# Design review: an antibody Fv against a Hymenobacter cyclase

## The starting design and how it sits

The starting design is an antibody Fv directed at a cyclase from Hymenobacter. All structures and outcomes here are computed predictions, and none has been confirmed by experiment.

Target sequence: MANPTPVHSITTHEVADFATWKKAFDAAAPIRARHGLQVHGVYSAPDNANLVTIHGEAPSLEAIQGHFADPEFHAAMKGAGVKSAPDTKMLHKHA

Starting design: VH: QVQLVQSGAEVKKPGASVKVSCKASGYTFTDYFMNWVRQAPGQGLEWMGDIDLENGNTQYDKKFQGRVTMTRDTSISTAYMELSRLRSDDTAVYYCARSPLRYDEVGYFDVWGQGTTVTVSS VL: DIQMTQSPSFLSASVGDRVTITCRASQGILSKLAWYQQKPEKAPKRLIYAASSLSSGVPSRFSGSGSGTEFTLTISSLQPEDFATYYCQQLLMVWWTFGQGTKLEIK

Structure prediction before any mutation:
């Protein structure tokens, strides 16, 4: 059987307050671990500290989409103060 | 047996507020989110936001941010949606619908309230 | 957010026909898709969950298929009570978006 190709995600959304969001984001690590999601970077826009971008990686497309569909992740986003629909790119890495 | 029953139709003037209720029965209220979805006459379904019925945390679509407030009263298994500064284009049927707090592919939007017609006219 | 596009927007058919309605997602959603039937003045009724699973009490003439970005709802033999508007909905990611609807009318 061929192994699945790792999938990277680039997710951008607005949050109410970066520091509050970052604490909740860090506390949500068990949810990410359940789906095999690794976080490679957390970024904020230079002109808007509450516009957050997250670079993640999962072992397959199914794994990363399973994380996004997890109701505990949905509840964590509410508790973290996420204010906009996430803009997510699911990508294969080539370099 | 599982049902969501909403409050009755409302007629409002522009600038007023409306508060719609959604009473749940036949299941454990706090095991779910409550979603609010509206439908203007002749139009499609538009998700407005939801509330975690256990802890009260909310998320709203940007279109309604600043005008909508979603609350709940767990003692009477009732969710509420309040929309302020009403405009004529807020005329719609407003629905509540549940979704699960734990993974359950069967439970997403499986039960809807009957809808509440809100008419905003000058 | 994830945009859902239905086709056709309008469909005219006869009792007994086989009818297919298509829903396309702007990005992959696995099988996290539901189908709804809505009659005038009524709340939507869920027909299909998880792209292909029939909701309780829904007649077996309804079926769903697809995964990823393309999905279909099929009615194998159209009945008089099936004339309604049909919506798809993505359930991968919060901000639960609906398709614009497909109105099915009797020919």
């Amino acid at each position: 059987m061929a192994n699945p190709t790792p999938v990277h995600s680039i997710t951008t959304h607005e949050v109410a307050d970066f520091a509050t969001w970052k604490k909740a984001f860090d506390a949500a690590a068990p949810i990410r671990a359940r789906h095999g999601l690794q976080v490679h970077g957390v970024y904020s826009a230079p002109d808007n500290a509450n516009l957050v971008t997250i670079h993640g990686e999962a072992p397959s497309l199914e794994a990363i989409q399973g994380h996004f569909a997890d109701p505990e992740f949905h509840a964590a986003m509410k508790g973290a103060g996420v204010k906009s629909a996430p803009d997510t790119k699911m990508l294969h890495k080539h370099a | 047996q599982v049902q969501l029953v909403q409050s009755g139709a409302e007629v409002k003037k522009p600038g007023a507020s409306v508060k719609v209720s959604c009473k749940a029965s036949g299941y454990t209220f706090t095991d779910y989110f409550m979603n609010w979805v509206r439908q203007a006459p002749g139009q499609g379904l538009e998700w407005m936001g939801d509330i975690d019925l256990e802890n009260g945390n909310t998320q709203y679509d940007k279109k309604f941010q600043g005008r909508v407030t979603m609350t709940r009263d767990t003692s009477i298994s009732t969710a509420y949606m309040e929309l302020s500064r009403l405009r004529s284009d807020d005329t719609a049927v407003y629905y509540c619908a549940r979704s699960p707090l734990r993974y359950d592919e069967v439970g997403y939007f499986d039960v809807w309230g009957q809808g509440t017609t809100v008419t905003v006219s000058s | 957010d994830i945009q859902m596009t239905q086709s056709p927007s309008f469909l005219s058919a006869s009792v007994g026909d086989r009818v297919t309605i298509t829903c396309r997602a702007s990005q992959g959603i696995l099988s996290k898709l539901a189908w709804y039937q809505q009659k005038p003045e009524k709340a939507p009724k869920r027909l299909i969950y998880a792209a292909s699973s029939l909701s309780s009490g829904v007649p077996s003439r309804f079926s769903g298929s697809g995964s990823g970005t393309e999905f279909t709802l099929t009615i194998s033999s159209l009945q008089p009570e099936d004339f309604a508007t049909y919506y798809c909905q993505q359930l991968l990611m919060v901000w639960w978006t609906f398709g614009q609807g497909t109105k099915l009318e009797i020919k």

Binder residues carry H: for the heavy chain or L: for the light chain, and target residues have no prefix. Numbering is sequential along each chain and follows no antibody scheme.

The Fv sits across a helical stretch of the target and the loop after it. H:F33, H:D50, H:N57 and H:Q59 surround target K78, with H:D50 forming a salt bridge, while H:Y103 rests against P71. CDR-L1 lies by Q65 and A69, and CDR-L3 runs from the helices to the loop at K83 to P86. Each trial makes substitutions in the template, the best design so far, and is judged against it.

## CDR-L3, from helix to loop

In trial 1, the L:M93D variant is predicted to perform far worse than the template. The methionine lies against target F68 and P86, and the variant cannot be placed reliably. Trading a flexible nonpolar chain for a short charged one may cost hydrophobic contact that nothing in this sequence makes up for.

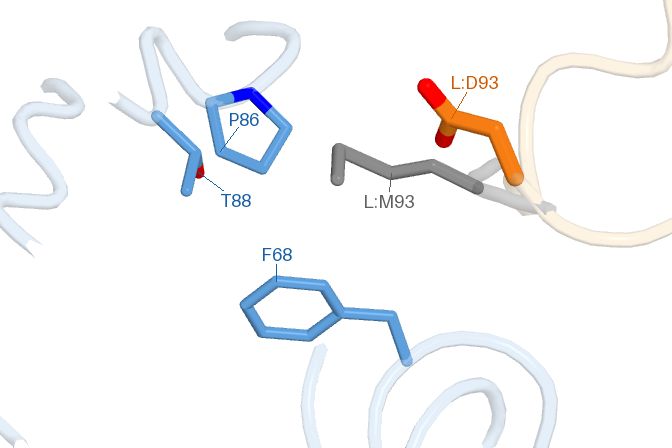
L:M93D near target F68, P86 and T88, with the old side chain gray, the new one orange and target residues blue. Only one of the repeated predictions is pictured each time, with dashes for its possible hydrogen bonds; some don't hold up in repeat predictions, and the text doesn't count them.

Trial 2 makes L:L92Y, and of the two designs the template is by far the better predicted binder. The leucine touches target Q65, and its backbone hydrogen-bonds to that of A69. With tyrosine, no dependable complex emerges, perhaps because a bulky ring is hard to fit where the backbones come so close.

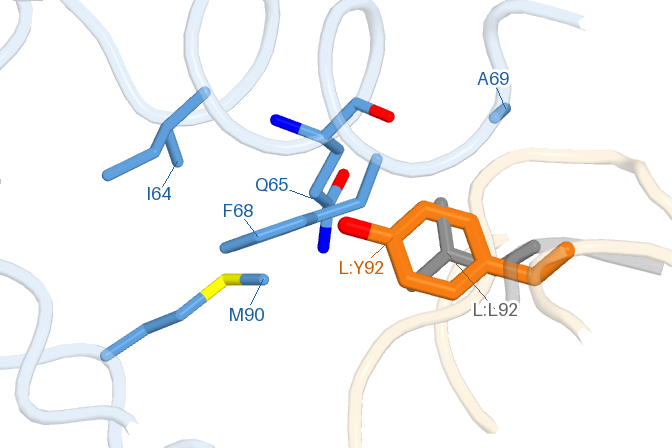
L:L92Y with target I64, Q65, F68, A69 and M90.

Introducing L:W95L in trial 3 sharply decreases predicted affinity. The tryptophan spans target K83, S84, A85 and P86, whereas the leucine variant has no settled position on the target. A broad, flat indole probably covers this loop as a smaller side chain cannot.

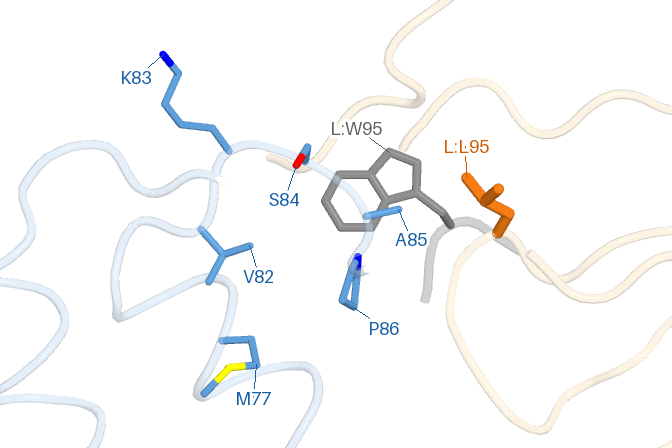
L:W95L with target M77 and the loop from V82 to P86.

## The helix from P71 to M77

In trial 4, the sequence containing H:L101I is predicted to bind more tightly, and it becomes the template. This CDR-H3 residue only grazes target P71 and E72 in either form, so the contacts do not explain the gain. Isoleucine branches closer to the backbone and may influence the shape of the CDR.

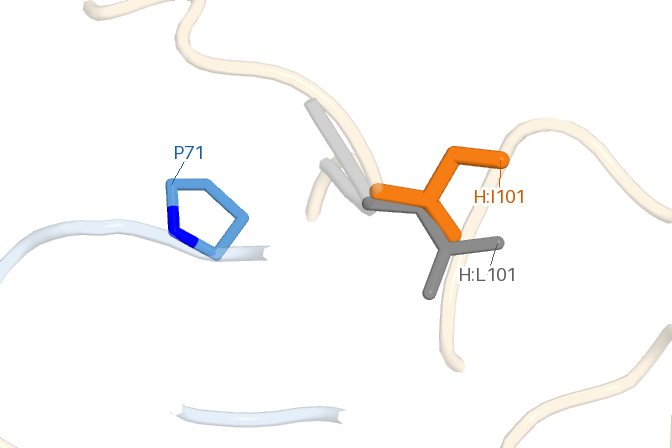
H:L101I beside target P71.

Trial 5 combines L:I29L and L:V94T, and the variant's modelled performance is far below the template's. L:I29 in CDR-L1 just brushes target Q65, while L:V94 nestles against H74 and M77. The variant's placement is uncertain. Threonine puts a hydroxyl where valine offers a methyl, which may suit M77 poorly, but neither substitution is tested alone.

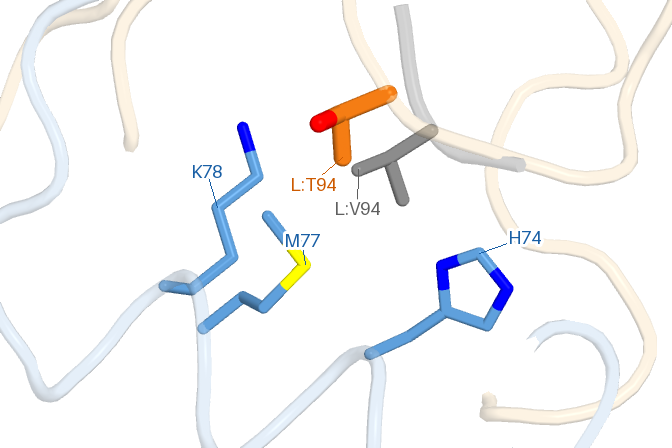
L:V94T with target H74, M77 and K78.

## CDR-H2 and the surroundings of K78

Trial 6 makes H:E54K, and the variant is by far the better predicted binder, so it becomes the template. Neither glutamate nor lysine keeps a consistent contact with the target. The charge reversal might act through longer-range electrostatics or the conformation of CDR-H2, but no direct interaction accounts for it.

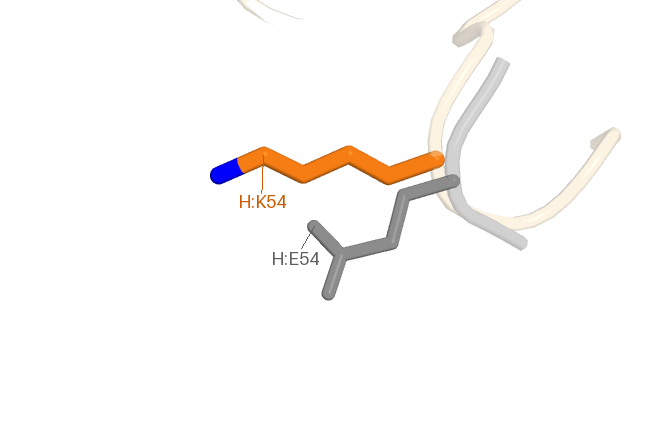
H:E54K, with no target residue close enough to be drawn.

Introducing H:N57L in trial 7 greatly decreases predicted affinity. Leucine still touches target K78, but nearby H:Q59 loses both its contact with K78 and its hydrogen bond to the V82 backbone. The small polar asparagine seems to suit this cluster in a way that a hydrocarbon of similar shape does not.

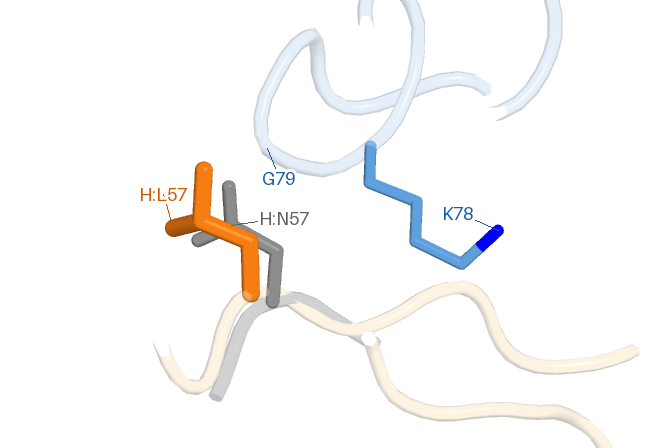
H:N57L beside target K78 and G79.

## The light chain around F68 and P86

In trial 8, the sequence containing L:M93I is predicted to bind more loosely. In this template the methionine touches target F68, and isoleucine reaches both F68 and P86. The added contact leaves the loss unexplained, although a stiffer, branched side chain may fit less comfortably here.

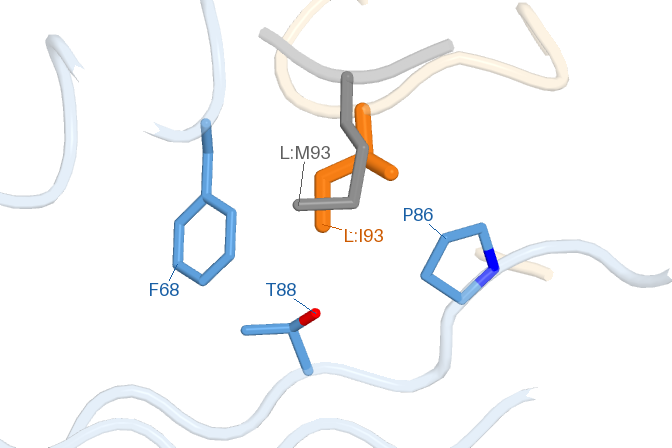
L:M93I with target F68, P86 and T88.

Trial 9 pairs H:N57Y with L:W95M, and the variant is predicted to perform far worse than the template. The original residues meet target K78 and the K83 to P86 loop respectively, and the variant yields no trustworthy arrangement. Extra bulk beside K78, loss of the indole over the loop, or both could be responsible.

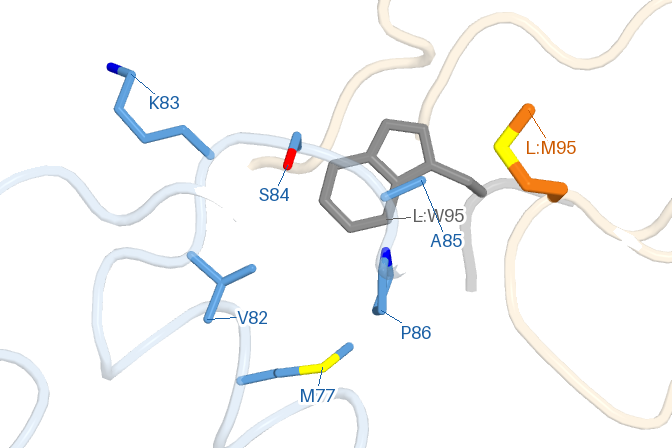
L:W95M with target M77 and residues V82 to P86.

Trial 10 makes L:S31R and L:M93D together, and the variant is the better predicted binder, so both pass into the template. Where L:S31 has no lasting contact, L:R31 lies against target Q65 and hydrogen-bonds to it through its own backbone. L:D93 keeps the F68 contact, reaches P86 and hydrogen-bonds to T88, whose hydroxyl is a natural partner for a carboxylate.

Elsewhere, H:F33 gains contact with target H74, H:I101 with P71 and H:Y103 with G66. The hydrogen bonds from H:Q59 to V82 and from L:G28 to Q65 disappear, as does the contact of L:L92 with Q65. Since L:M93D alone fares badly in trial 1, its effect appears to depend on context. That context could be L:R31, the heavy-chain substitutions already adopted, or both.

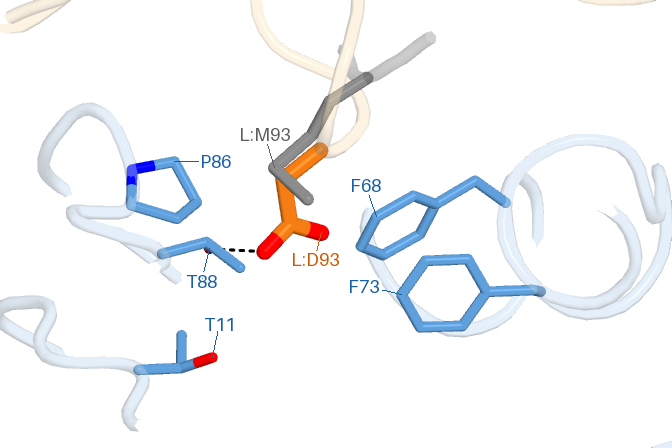
L:M93D with target T11, F68, F73, P86 and T88.

Introducing L:W95P in trial 11 sharply lowers computed affinity. The tryptophan now covers target V82 through P86, and with proline the binding geometry is unresolved. Proline removes the aromatic surface and constrains the backbone. Since leucine also does poorly here, lost coverage of the loop is the likely common cause.

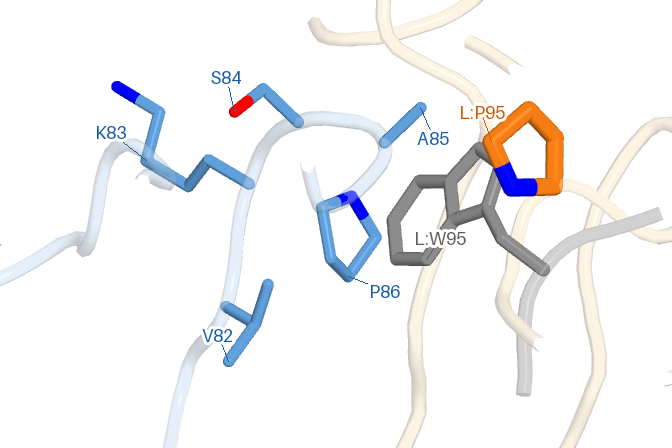
L:W95P with target V82 to P86, the variant laid onto the earlier design's pose.

## CDR-H3 at the turn between the helices

In trial 12, the sequence containing H:Y103P is predicted to bind far more loosely. The tyrosine touches target H35, G66, A69, D70 and P71 and hydrogen-bonds to the G66 backbone. Proline retains only P71, and the Fv shifts. H:D104 loses its backbone hydrogen bond with A69, H:I101 leaves P71 and H:F33 leaves H74. Earlier contacts of H:Q59, L:G28 and L:L92 return without making up the loss. The tyrosine's ring and hydroxyl probably anchor CDR-H3, and proline may also distort it.

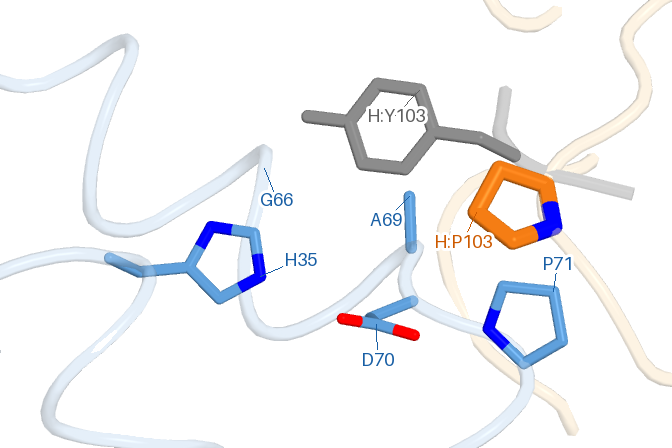
H:Y103P with target H35, G66, A69, D70 and P71.

In trial 13, the H:V106T variant is predicted to perform far worse than the template. Valine sits among target A69, P71 and H74, while threonine makes no persistent contact. H:I101 leaves P71, H:Y103 no longer rests on G66, and framework residue H:Q65 loses its hydrogen bond to the K83 backbone. H:Q59 regains its bond to V82 and L:W96 meets H74. Valine and threonine are nearly the same size, so polarity is the likely problem.

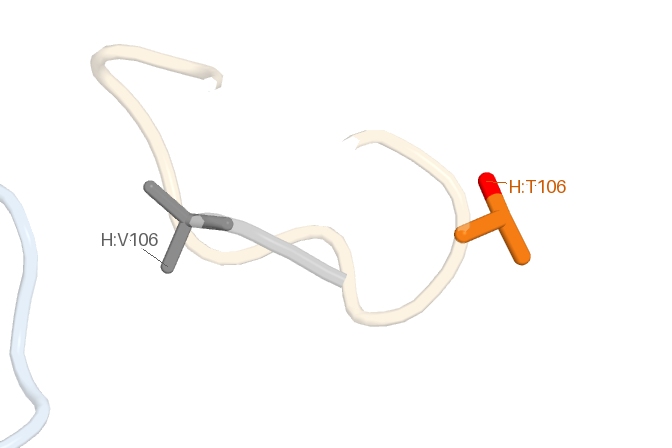
H:V106T, with the old binder laid onto the new pose and no target residue close enough to be drawn.

## The nonpolar patch at M90 and the K78 cluster

Trial 14 combines H:F33Y and L:L92F, and the template is much the better predicted binder. In CDR-H1, H:Y33 keeps target H74 and K78 and adds a hydrogen bond to H74, but loses A75. L:L92 lies against F68 and M90, whereas L:F92 meets L61, I64, Q65 and F68. The Fv moves, gaining contacts such as H:K62 with S84 while losing the close fit of H:D50 against K78 and H:I101 against P71. Either larger side chain could be displacing it.

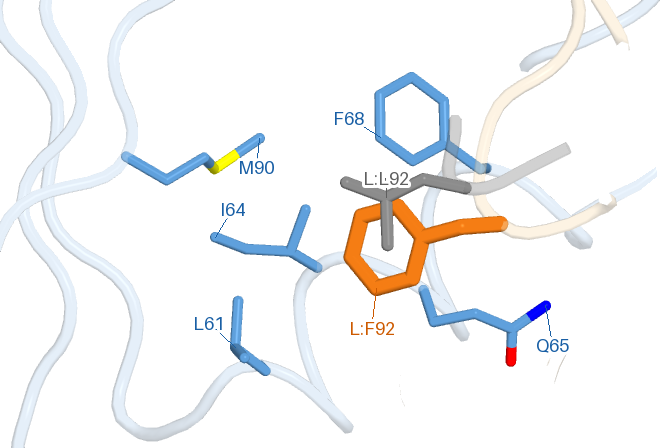
L:L92F with target L61, I64, Q65, F68 and M90, the old binder laid onto the new pose.

Introducing L:L30F and L:D93M in trial 15 greatly decreases predicted affinity. L:L30 fits against target L61, I64, Q65, F68 and M90, and phenylalanine loses I64 and F68. L:M93 keeps F68 and P86 but lacks the hydrogen bond to T88. H:Y108 and L:W96 gain contacts, while H:Q65, H:I101 and H:Y103 lose some. A poorly fitting ring and the missing hydrogen bond are both plausible causes, and this trial cannot separate them.

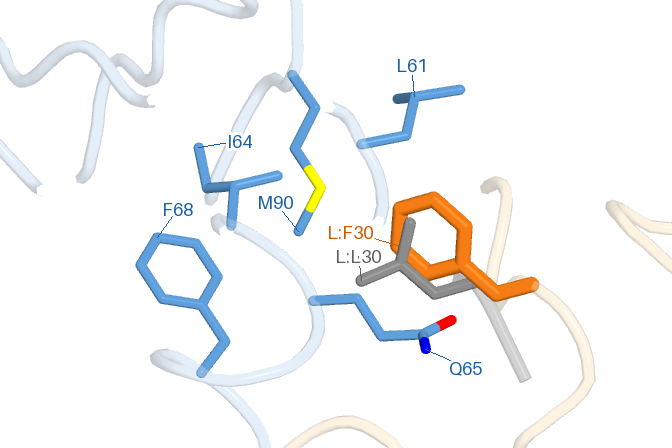
L:L30F with target L61, I64, Q65, F68 and M90.

In trial 16, the sequence containing H:N57Y is predicted to bind far more loosely. The asparagine lies against target K78 and G79, and the tyrosine variant cannot be positioned with any certainty. Together with H:N57L, this suggests that the end of the helix suits a compact polar neighbour better than a hydrophobic or bulky one.

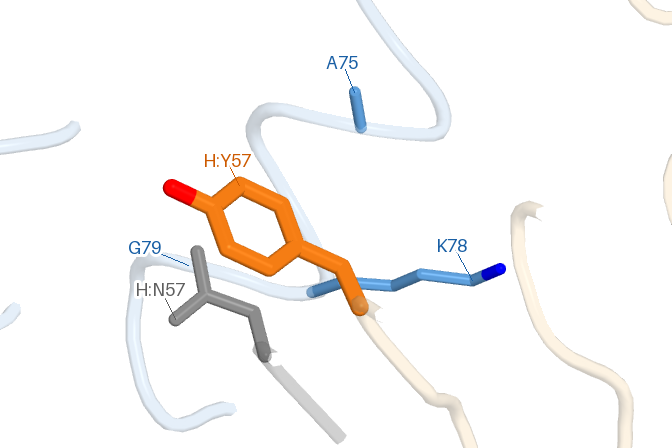
H:N57Y with target A75, K78 and G79.

## The whole interface

The best design is the template from trial 10. It carries H:E54K, H:L101I, L:S31R and L:M93D, is predicted to bind far better than the starting design, and has a confidently modelled interface.

Final design: VH: QVQLVQSGAEVKKPGASVKVSCKASGYTFTDYFMNWVRQAPGQGLEWMGDIDLKNGNTQYDKKFQGRVTMTRDTSISTAYMELSRLRSDDTAVYYCARSPIRYDEVGYFDVWGQGTTVTVSS VL: DIQMTQSPSFLSASVGDRVTITCRASQGILRKLAWYQQKPEKAPKRLIYAASSLSSGVPSRFSGSGSGTEFTLTISSLQPEDFATYYCQQLLDVWWTFGQGTKLEIK

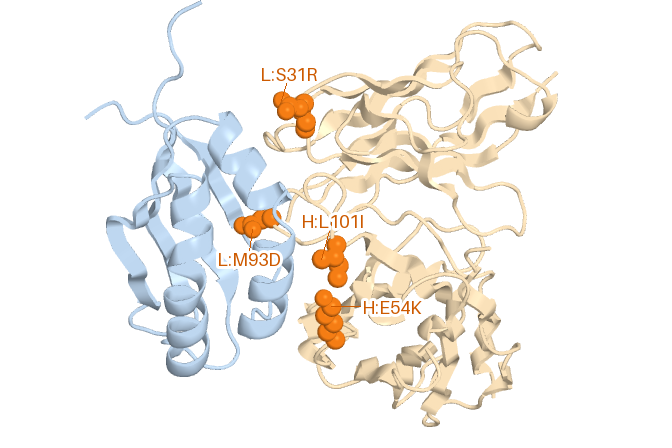
The whole final complex, with the target pale blue, the binder pale orange and side chains that differ from the start as orange spheres.

## What this target wants from a binder

The predictions favor large aromatic side chains at two sites: L:W95 across the target's V82 to P86 loop, and H:Y103 at the turn around A69 to P71. Along the helices they favor compact aliphatic residues, with H:V106 and H:I101 by P71, L:L30 and L:L92 by F68 and M90, and L:V94 by H74 and M77. The evidence for L:L30 and L:V94 comes only from paired substitutions.

Around target K78, the favored design keeps the small polar H:N57, alongside the H:F33 ring and the H:D50 salt bridge, which no trial substitutes. The predictions also prefer H:K54 to glutamate despite its lack of direct contact. They favor L:R31 and L:D93 as a pair on this heavy chain, facing target Q65 and T88.

The changes to avoid, on these predictions, are shrinking either aromatic anchor, putting rings in place of the interface leucines, making the interface valines polar, placing leucine or tyrosine at H:N57, and assuming that L:D93 will help outside its context.